The target is bacterial holo-[acyl-carrier-protein] synthase.

Target sequence: MVCGIGTDVVEILRIKKSCLRFGRRFLERVFTPNEIKYCQGKKRSYEHLAARFAAKEAVLKAFGVGWPIISLKNIEIVNDPITGSPEIQLYGRAKYVADSIQAHTIFITLSHSEHFATAFAVATKKVGY

Starting binder sequence: DDEEDEDGENGNDPLTREIRRFTRPPARPMTEEEFSRAVEKLRSQFTEEDLAVIRRMYEAQQQ

Modelled complex:
Amino acid sequence: MVCGIGTDVVEILRIKKSCLRFGRRFLERVFTPNEIKYCQGKKRSYEHLAARFAAKEAVLKAFGVGWPIISLKNIEIVNDPITGSPEIQLYGRAKYVADSIQAHTIFITLSHSEHFATAFAVATKKVGY
Amino acid sequence: DDEEDEDGENGNDPLTREIRRFTRPPARPMTEEEFSRAVEKLRSQFTEEDLAVIRRMYEAQQQ
């Protein structure tokens, strides 16, 4: 049973400019240590960071809430080490909100083009789906 | 080195303002093609009833 969806589109250059302007403070405010490590290991690191930003925003929209009510670090994108498929891990207030709306499973897709990263999230009440 | 979180409590520092600007609004709406491609990647996870709900929610958000 679908209880929410979210979409988001992020300009990759905007992420790059924020990283250049604020350095590690921007990264650490928005991304988990695992996300930073994963993305910085990729050739197109800013594309991967932008996609994760879009994913966090898409999840928040699926929950019907937004930053700063829920910290962006409370929504972590974790990639399957074999397939590379993205999955969502929730912490803190994000976990609490998901539980309160019975969003037991969150599906996520990420994509990027030359200029934009996109994300689509579906929050569902189905357990173990 | 987590003291910056407390500096952001009033929300006026340059970093907090930059993050707020990213979260409102998106760079642009997702196109129909982008949405359709995204849904196709997840299609096997959903019933036709679920897919109809997803489509309806997407259309409501475009208004």
């Amino acid at each position: 049973m679908v209880c929410g969806i979210g979409t988001d589109v992020v300009e990759i250059l905007r992420i790059k400019k924020s990283c250049l302007r604020f350095g590690r403070r921007f990264l650490e405010r928005v991304f988990t240590p695992n996300e930073i490590k994963y993305c910085q290991g990729k050739k197109r690191s800013y594309e991967h960071l932008a996609a994760r930003f879009a994913a966090k925003e898409a999840v928040l929209k699926a929950f019907g809430v937004g930053w700063p009510i829920i910290s962006l670090k409370n929504i972590e994108i974790v990639n399957d080490p074999i397939t590379g498929s993205p999955e969502i891990q929730l912490y803190g207030r994000a976990k609490y909100v998901a539980d309160s709306i019975q969003a037991h499973t969150i599906f996520i897709t990420l994509s990027h083009s030359e200029h934009f990263a996109t994300a689509f999230a579906v929050a569902t009440k189905k357990v173990g789906y | 080195d987590d003291e910056e979180d407390e500096d952001g409590e009033n929300g006026n520092d340059p970093l907090t303002r930059e993050i707020r600007r990213f979260t409102r609004p998106p760079a642009r709406p997702m196109t129909e093609e982008e949405f359709s491609r995204a849904v196709e990647k997840l299609r096997s996870q959903f019933t036709e009833e679920d897919l109809a709900v997803i489509r309806r929610m997407y259309e409501a958000q475009q208004q």

All structures and effects on binding described here are computed predictions, not laboratory measurements.

## Round 1: Arg28Ala and Val39Asp

The binder's Arg28, in the loop after helix 1, rests against target Val9, and its Val39, in helix 2, against target Phe120. With Arg28Ala and Val39Asp, the predicted complex is far looser than with the starting design, which is kept. The variant cannot be placed reliably on the target. A carboxylate beside an aromatic ring is a plausible cause, though the mutations are not tested separately.

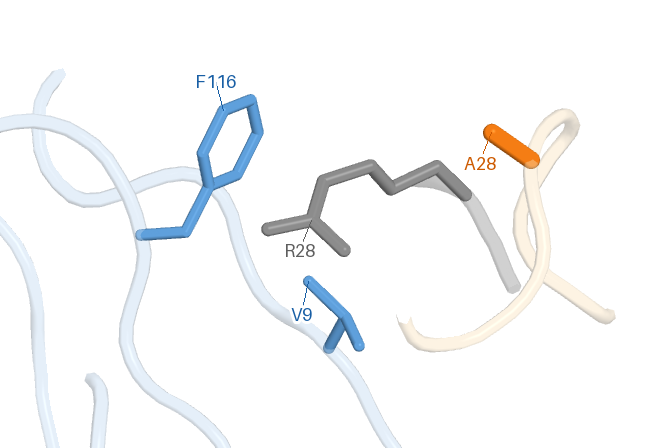
Arg28Ala near target Val9 and Phe116, with the old side chain gray, the new one orange and target residues blue. Dashes in these pictures mark polar contacts in a single prediction; a bond that most other predictions lack is treated as absent in the text.

## Round 2: Arg20Gln and Ala27Arg

The binder's Arg20, in helix 1, touches target Trp67. Its loop residue Ala27 shares a backbone hydrogen bond with target Val9 and nestles against Val9, Val10 and Phe116. The variant keeps its predicted affinity and is not adopted. Gln20 still meets Trp67. Arg27 trades the alanine's contacts for a salt bridge with target Asp8 but sits near the positive Lys61, so gains and losses may cancel.

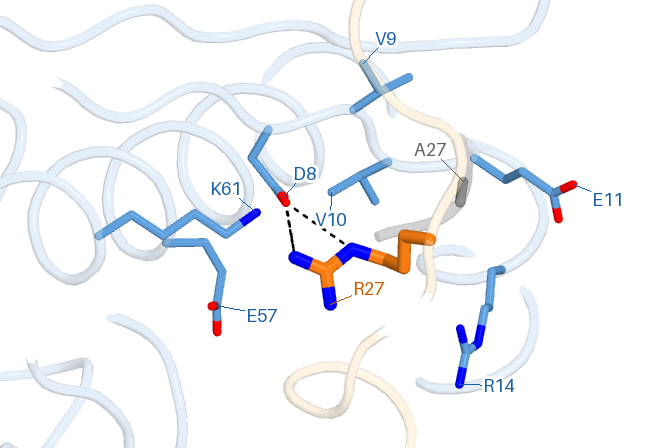
Ala27Arg with target Asp8, Val9, Val10 and Lys61.

## Round 3: Met30His and Ile54Val

The binder's loop residue Met30 touches target Thr7, while Ile54 in helix 3 lies against target Val2, Ile5 and Val122. Predicted affinity worsens, so the starting design stays. His30 reaches both Thr7 and Val9. Val54 exchanges Val122 for target Phe120, which the binder's Val39 no longer touches. Despite new contacts elsewhere, the shorter valine may fill this hydrophobic patch less well, or the polar histidine may be responsible.

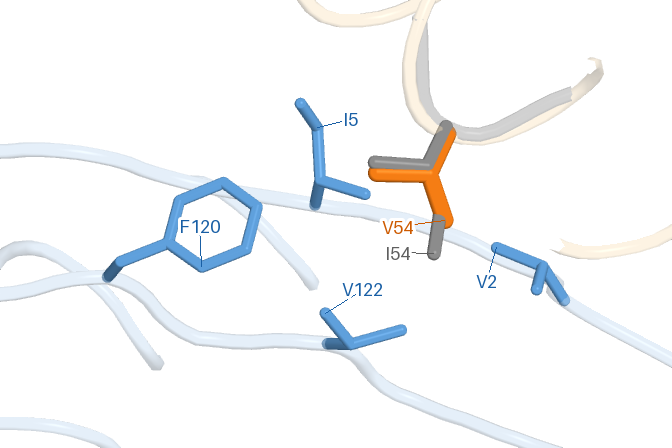
Ile54Val with target Val2, Ile5, Phe120 and Val122.

## Round 4: Arg21Ser and Gln61Glu

The binder's Arg21, in helix 1, sits near the like-charged target Arg14, and Gln61 in helix 3 hydrogen-bonds to the backbone of target Ile5. The modelled complex is about as tight as before, and neither mutation is retained. Ser21 replaces the apparent repulsion with a hydrogen bond to Arg14, while Glu61 bonds to target Thr7 instead of Ile5. Water may compete for such polar contacts, limiting their value.

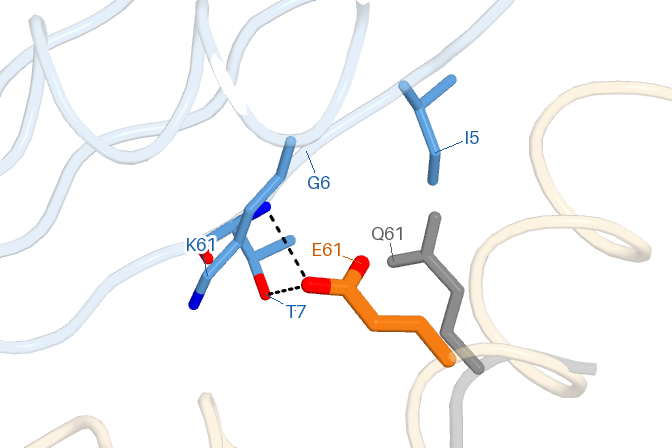
Gln61Glu with target Ile5, Gly6, Thr7 and Lys61.

## Round 5: Asp1Ser and Thr23Arg

The binder's N-terminal Asp1 has no lasting contact, while Thr23 in helix 1 touches target Phe53, Glu57 and Trp67. The variant gains predicted affinity and becomes the best design so far, carrying both mutations forward.

Arg23 forms a salt bridge with Glu57, hydrogen-bonds to the backbone of target Ile70 and leans on Leu72. Its long, positive side chain can reach partners that threonine cannot. Ser1 stays clear of the target, making Arg23 the likelier contributor, although it is not tested alone.

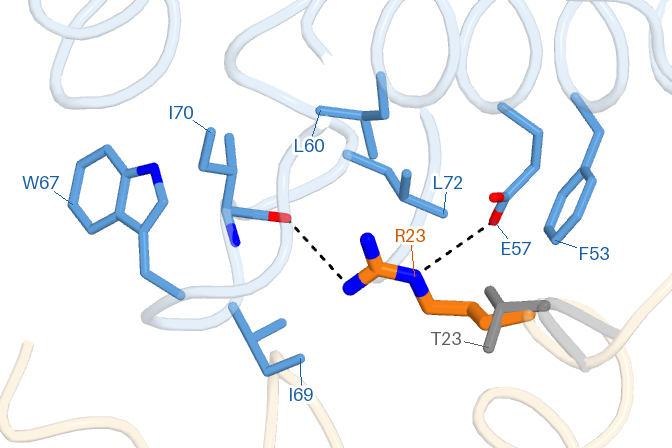
Thr23Arg with target Phe53, Glu57, Trp67, Ile70 and Leu72.

## Round 6: Arg23Glu and Arg28Val

The binder's Arg23 holds the salt bridge with target Glu57, and its Arg28 now touches target Val9 and Phe116. Computed affinity falls, and both arginines stay. Glu23 touches target Trp67 but puts a negative charge beside Glu57. Val28 keeps only Phe116, and the binder's Ala27 loses its backbone bond to Val9. The result fits a preference for positive charge at position 23, though the disturbed loop may also contribute.

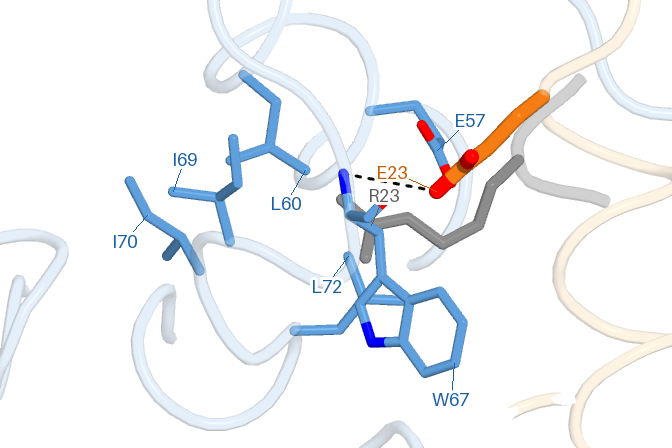
Arg23Glu with target Glu57, Trp67, Ile70 and Leu72.

## Round 7: Phe35Ser and Val53Pro

The binder's Phe35, in helix 2, lies against target Phe120, and Val53 in helix 3 against target Val2. The complex is predicted to be much looser than with the best design so far, and the pair is dropped. No dependable binding arrangement emerges. Serine removes a large hydrophobic surface, and proline interrupts helical hydrogen bonding, so either could undermine this part of the binder.

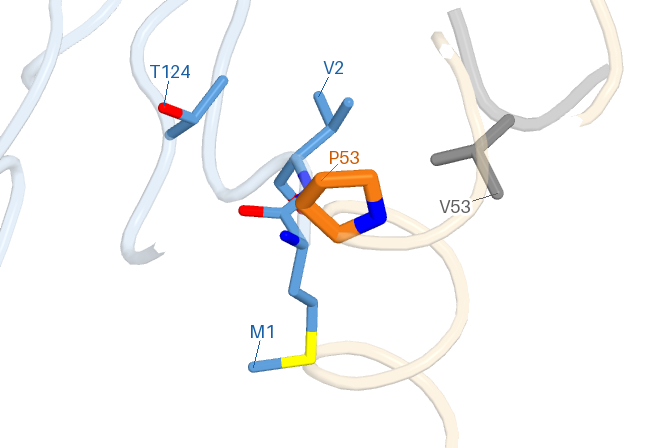
Val53Pro laid onto the earlier design's pose, near target Met1, Val2 and Thr124.

## Round 8: Asp7Tyr and Phe46Trp

The binder's Asp7, in the N-terminal loop, has no persistent partner. Phe46, between helices 2 and 3, touches target Phe107, Val122 and Thr124. The variant loses predicted affinity and is set aside. Tyr7 finds no partner either, and Trp46 loses Thr124. The binder's Leu42 also leaves target Phe120, and its Glu18 loses a salt bridge with target Arg14. The bulkier ring may unsettle the fit, but its effect is not isolated.

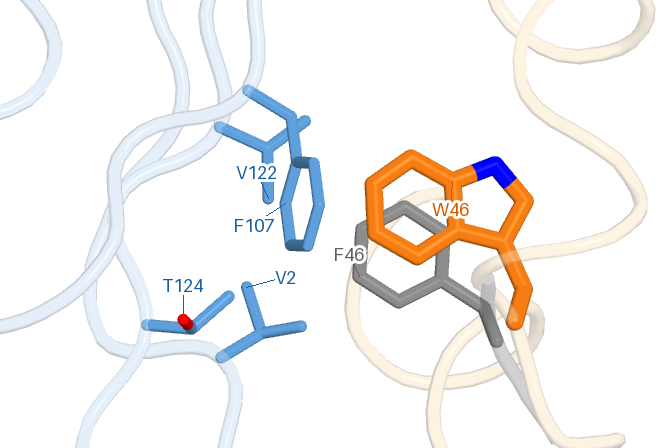
Phe46Trp with target Val2, Phe107, Val122 and Thr124.

## Round 9: Leu15Lys and Phe46Ile

The binder's Leu15, in helix 1, sits among target Phe22, Arg25, Phe26 and Arg29, while its Phe46 covers target Phe107, Val122 and Thr124. Predicted affinity is maintained, and the best design so far stands. The binder shifts position, leaving Lys15 without a regular contact and Ile46 touching only Phe107. The contacts do not explain why these losses are tolerated.

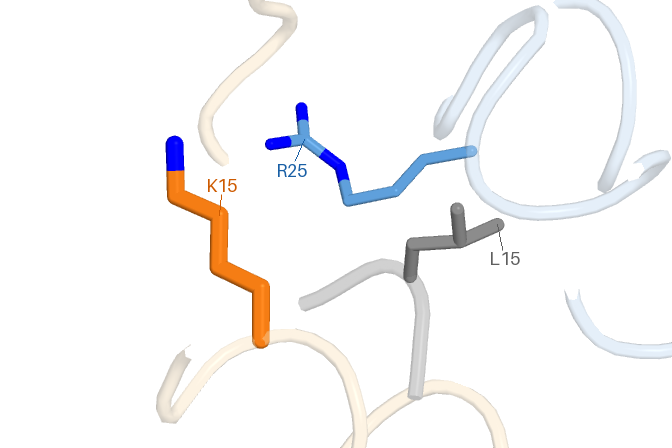
Leu15Lys near target Arg25, with the old binder laid onto the new pose.

## Round 10: Leu15Glu and Glu34Arg

The binder's Leu15 again starts among target Phe22, Arg25, Phe26 and Arg29, and Glu34 in helix 2 only grazes target Val9 and Thr118. The modelled complex is looser, so neither mutation is kept.

Glu15 retains the leucine's neighbors and adds a salt bridge with Arg25, while Arg34 settles against Val9. However, the binder loses its Glu18 salt bridge with target Arg14 and its Ala27 backbone bond to Val9. Holding a charge against aromatic rings may be costly, whereas Lys15 moved clear of them. Arg34 could equally be responsible.

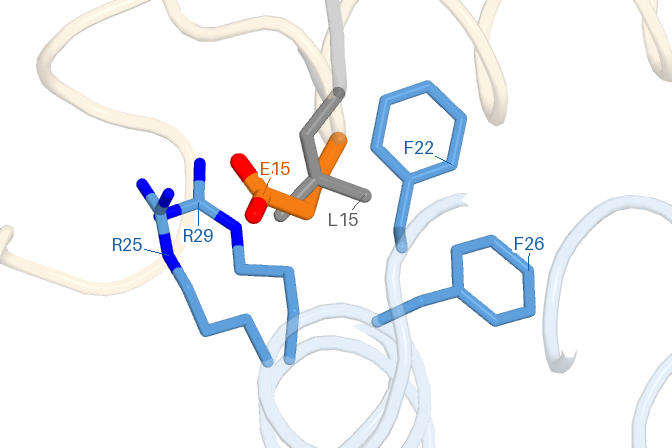
Leu15Glu with target Phe22, Arg25, Phe26 and Arg29.

## Round 11: Asp13Asn

The binder's Asp13, just before helix 1, forms a salt bridge with target Arg25. The Asp13Asn variant keeps its predicted affinity and is not carried forward. The neutral Asn13 has no stable contact, which suggests that this salt bridge adds little.

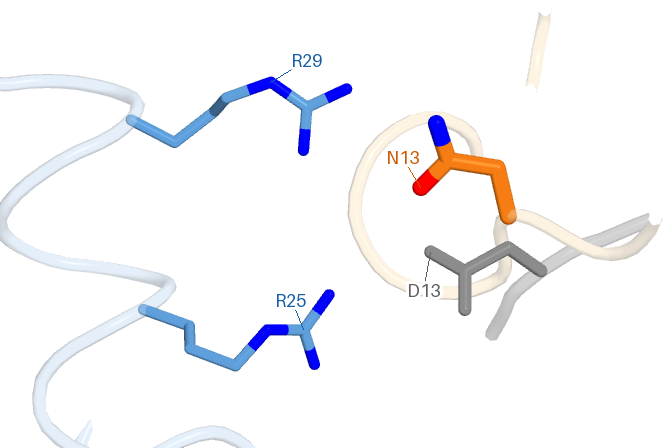
Asp13Asn near target Arg25 and Arg29.

## Round 12: Phe22Met

The binder's Phe22, in helix 1, is surrounded by target Arg14, Ile15, Ser18, Phe26 and Phe53. Predicted affinity improves, and the Phe22Met variant becomes the best design so far. Met22 keeps those neighbors except Ser18, and the binder's Phe46 loses target Thr124. As the only mutation, it accounts for the gain, though no added contact explains it. A flexible hydrophobic chain may fit this pocket more comfortably than a rigid ring.

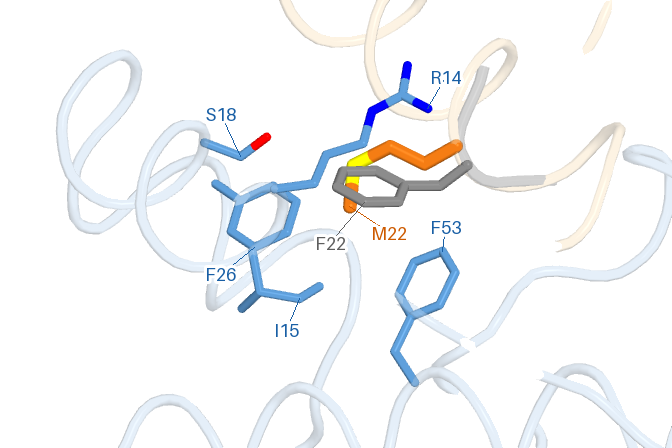
Phe22Met with target Arg14, Ile15, Ser18, Phe26 and Phe53.

## Round 13: Met57Lys and Tyr58Phe

In binder helix 3, Met57 lies along target Val2, Cys3, Gly4 and Ile5, and Tyr58 just brushes Ile5. The complex is likely no different in strength, and the pair is not adopted. Lys57 keeps all but Cys3, and Phe58 touches target Thr7. The hydrocarbon portion of lysine probably stands in for methionine.

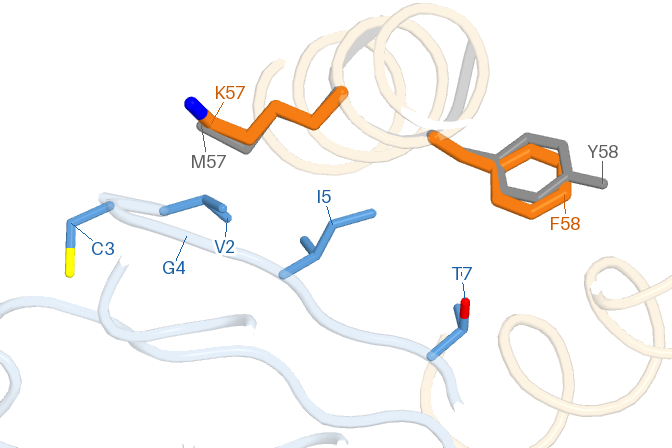
Met57Lys and Tyr58Phe with target Val2, Cys3, Gly4, Ile5 and Thr7.

## Round 14: Glu4Trp and Lys41Ile

The binder's Glu4, in the N-terminal loop, has no settled contact, and Lys41 in helix 2 touches target Thr109. The variant is expected to keep its affinity and is left behind. Trp4 reaches target Trp67, and Ile41 still meets Thr109. Elsewhere, the binder's Arg28 loses target Phe116 and its Ile54 loses target Phe120, perhaps offsetting the new aromatic contact.

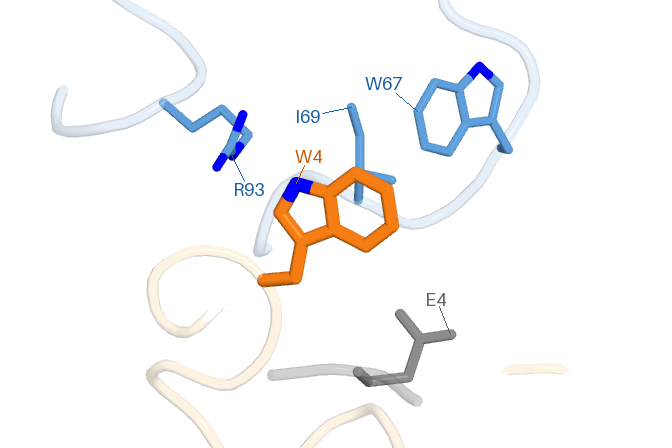
Glu4Trp near target Trp67, Ile69 and Arg93, with the old binder laid onto the new pose.

## Round 15: Val53Ile and Tyr58Leu

In binder helix 3, Val53 touches target Val2, and Tyr58 only skims target Ile5. Computed affinity worsens, and both mutations are discarded. Ile53 keeps Val2, and Leu58 lies against Ile5, so the contacts offer no explanation. Position 58 may prefer a ring, since phenylalanine was tolerated, or position 53 may lack room for isoleucine.

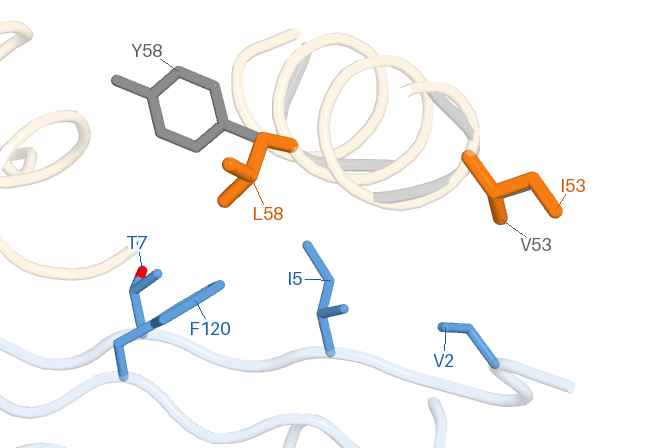
Val53Ile and Tyr58Leu with target Val2, Ile5, Thr7 and Phe120.

## Round 16: Asn10Phe

The binder's Asn10, in the N-terminal loop, makes no sustained contact with the target. The predicted complex is about as tight with Asn10Phe, which is not retained. Phe10 also stays clear, so its ring presumably has nothing to contribute. The binder's Phe46 regains target Thr124 without evident benefit.

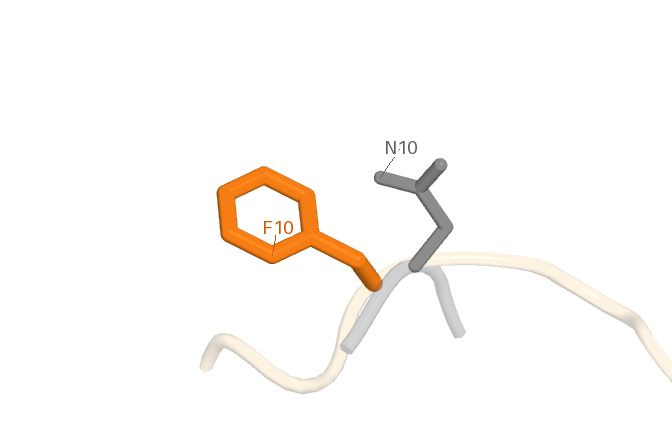
Asn10Phe, with no target residue close enough to be drawn.

## Round 17: Gln61Met

The binder's Gln61, near the C-terminus, hydrogen-bonds to the backbone of target Ile5. The variant holds its predicted affinity, and the best design so far is unchanged. Met61 replaces that bond with nonpolar contacts to target Ile5 and Thr7. Together with the glutamate in round 4, this suggests that the position accepts varied chemistry.

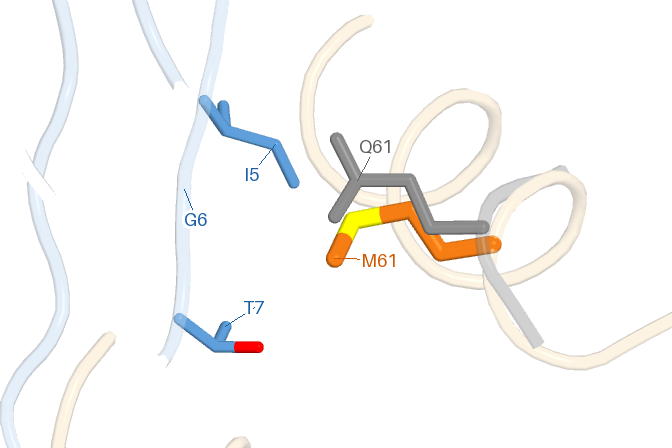
Gln61Met with target Ile5, Gly6 and Thr7.

## Round 18: Pro14His and Phe46Tyr

The binder's Pro14, at the start of helix 1, touches target Phe22, and its Phe46 touches target Phe107 and Val122. Predicted affinity declines, and the pair is dropped. His14 still meets Phe22, but Tyr46 no longer holds against the target, and the binder's Ile54 loses target Phe120. As with tryptophan, a larger, more polar ring may suit this site poorly, although losing the proline could also matter.

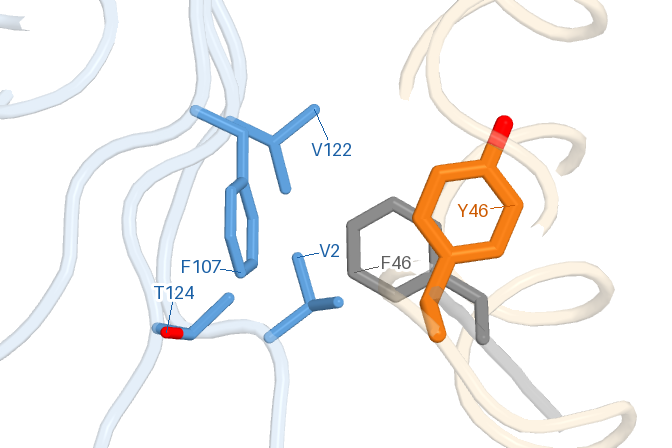
Phe46Tyr with target Val2, Phe107, Val122 and Thr124.

## What the predictions favor

The best design overall comes from round 12 and carries Asp1Ser, Thr23Arg and Phe22Met. It is predicted to bind more tightly than the starting design, with a confidently modelled interface.

Final binder sequence: SDEEDEDGENGNDPLTREIRRMRRPPARPMTEEEFSRAVEKLRSQFTEEDLAVIRRMYEAQQQ

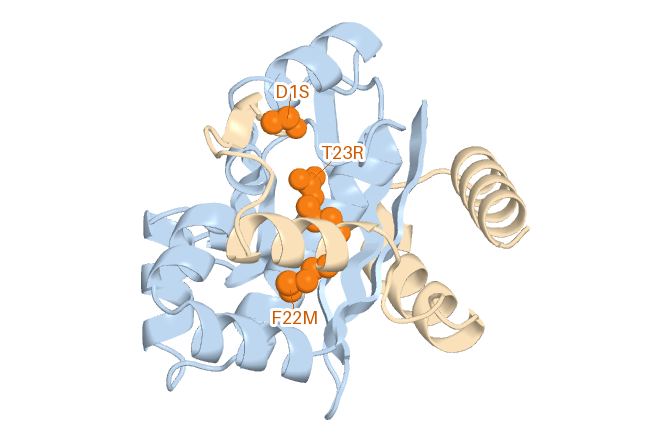
The final complex, with the target pale blue, the binder pale orange and side chains that differ from the start as orange spheres.

On binder helix 1, the predictions favor methionine over phenylalanine at position 22, against target Ile15, Phe26 and Phe53. They also favor a long, positive side chain at 23, reaching target Glu57 and the Ile70 backbone. The binder's Leu15 and Ile19 add hydrophobic contact with target Phe26, although Leu15 can be replaced if the binder shifts. In the following loop, Ala27 pairs with the backbone of target Val9.

The binder's Phe35, Val39, Leu42, Phe46 and Ile54 present a nonpolar face to target Val2, Ile5, Phe107, Phe120 and Val122. The largest predicted losses come from pairs of mutations that put a polar or charged residue against Phe120, so this face is best kept hydrophobic. The predictions also argue against glutamate at binder positions 15 and 23, proline within helix 3, and tryptophan or tyrosine at 46, though each appears only alongside another mutation. Binder positions 10, 13 and 61 tolerate the changes tried, and an added salt bridge or aromatic contact does not by itself ensure tighter predicted binding.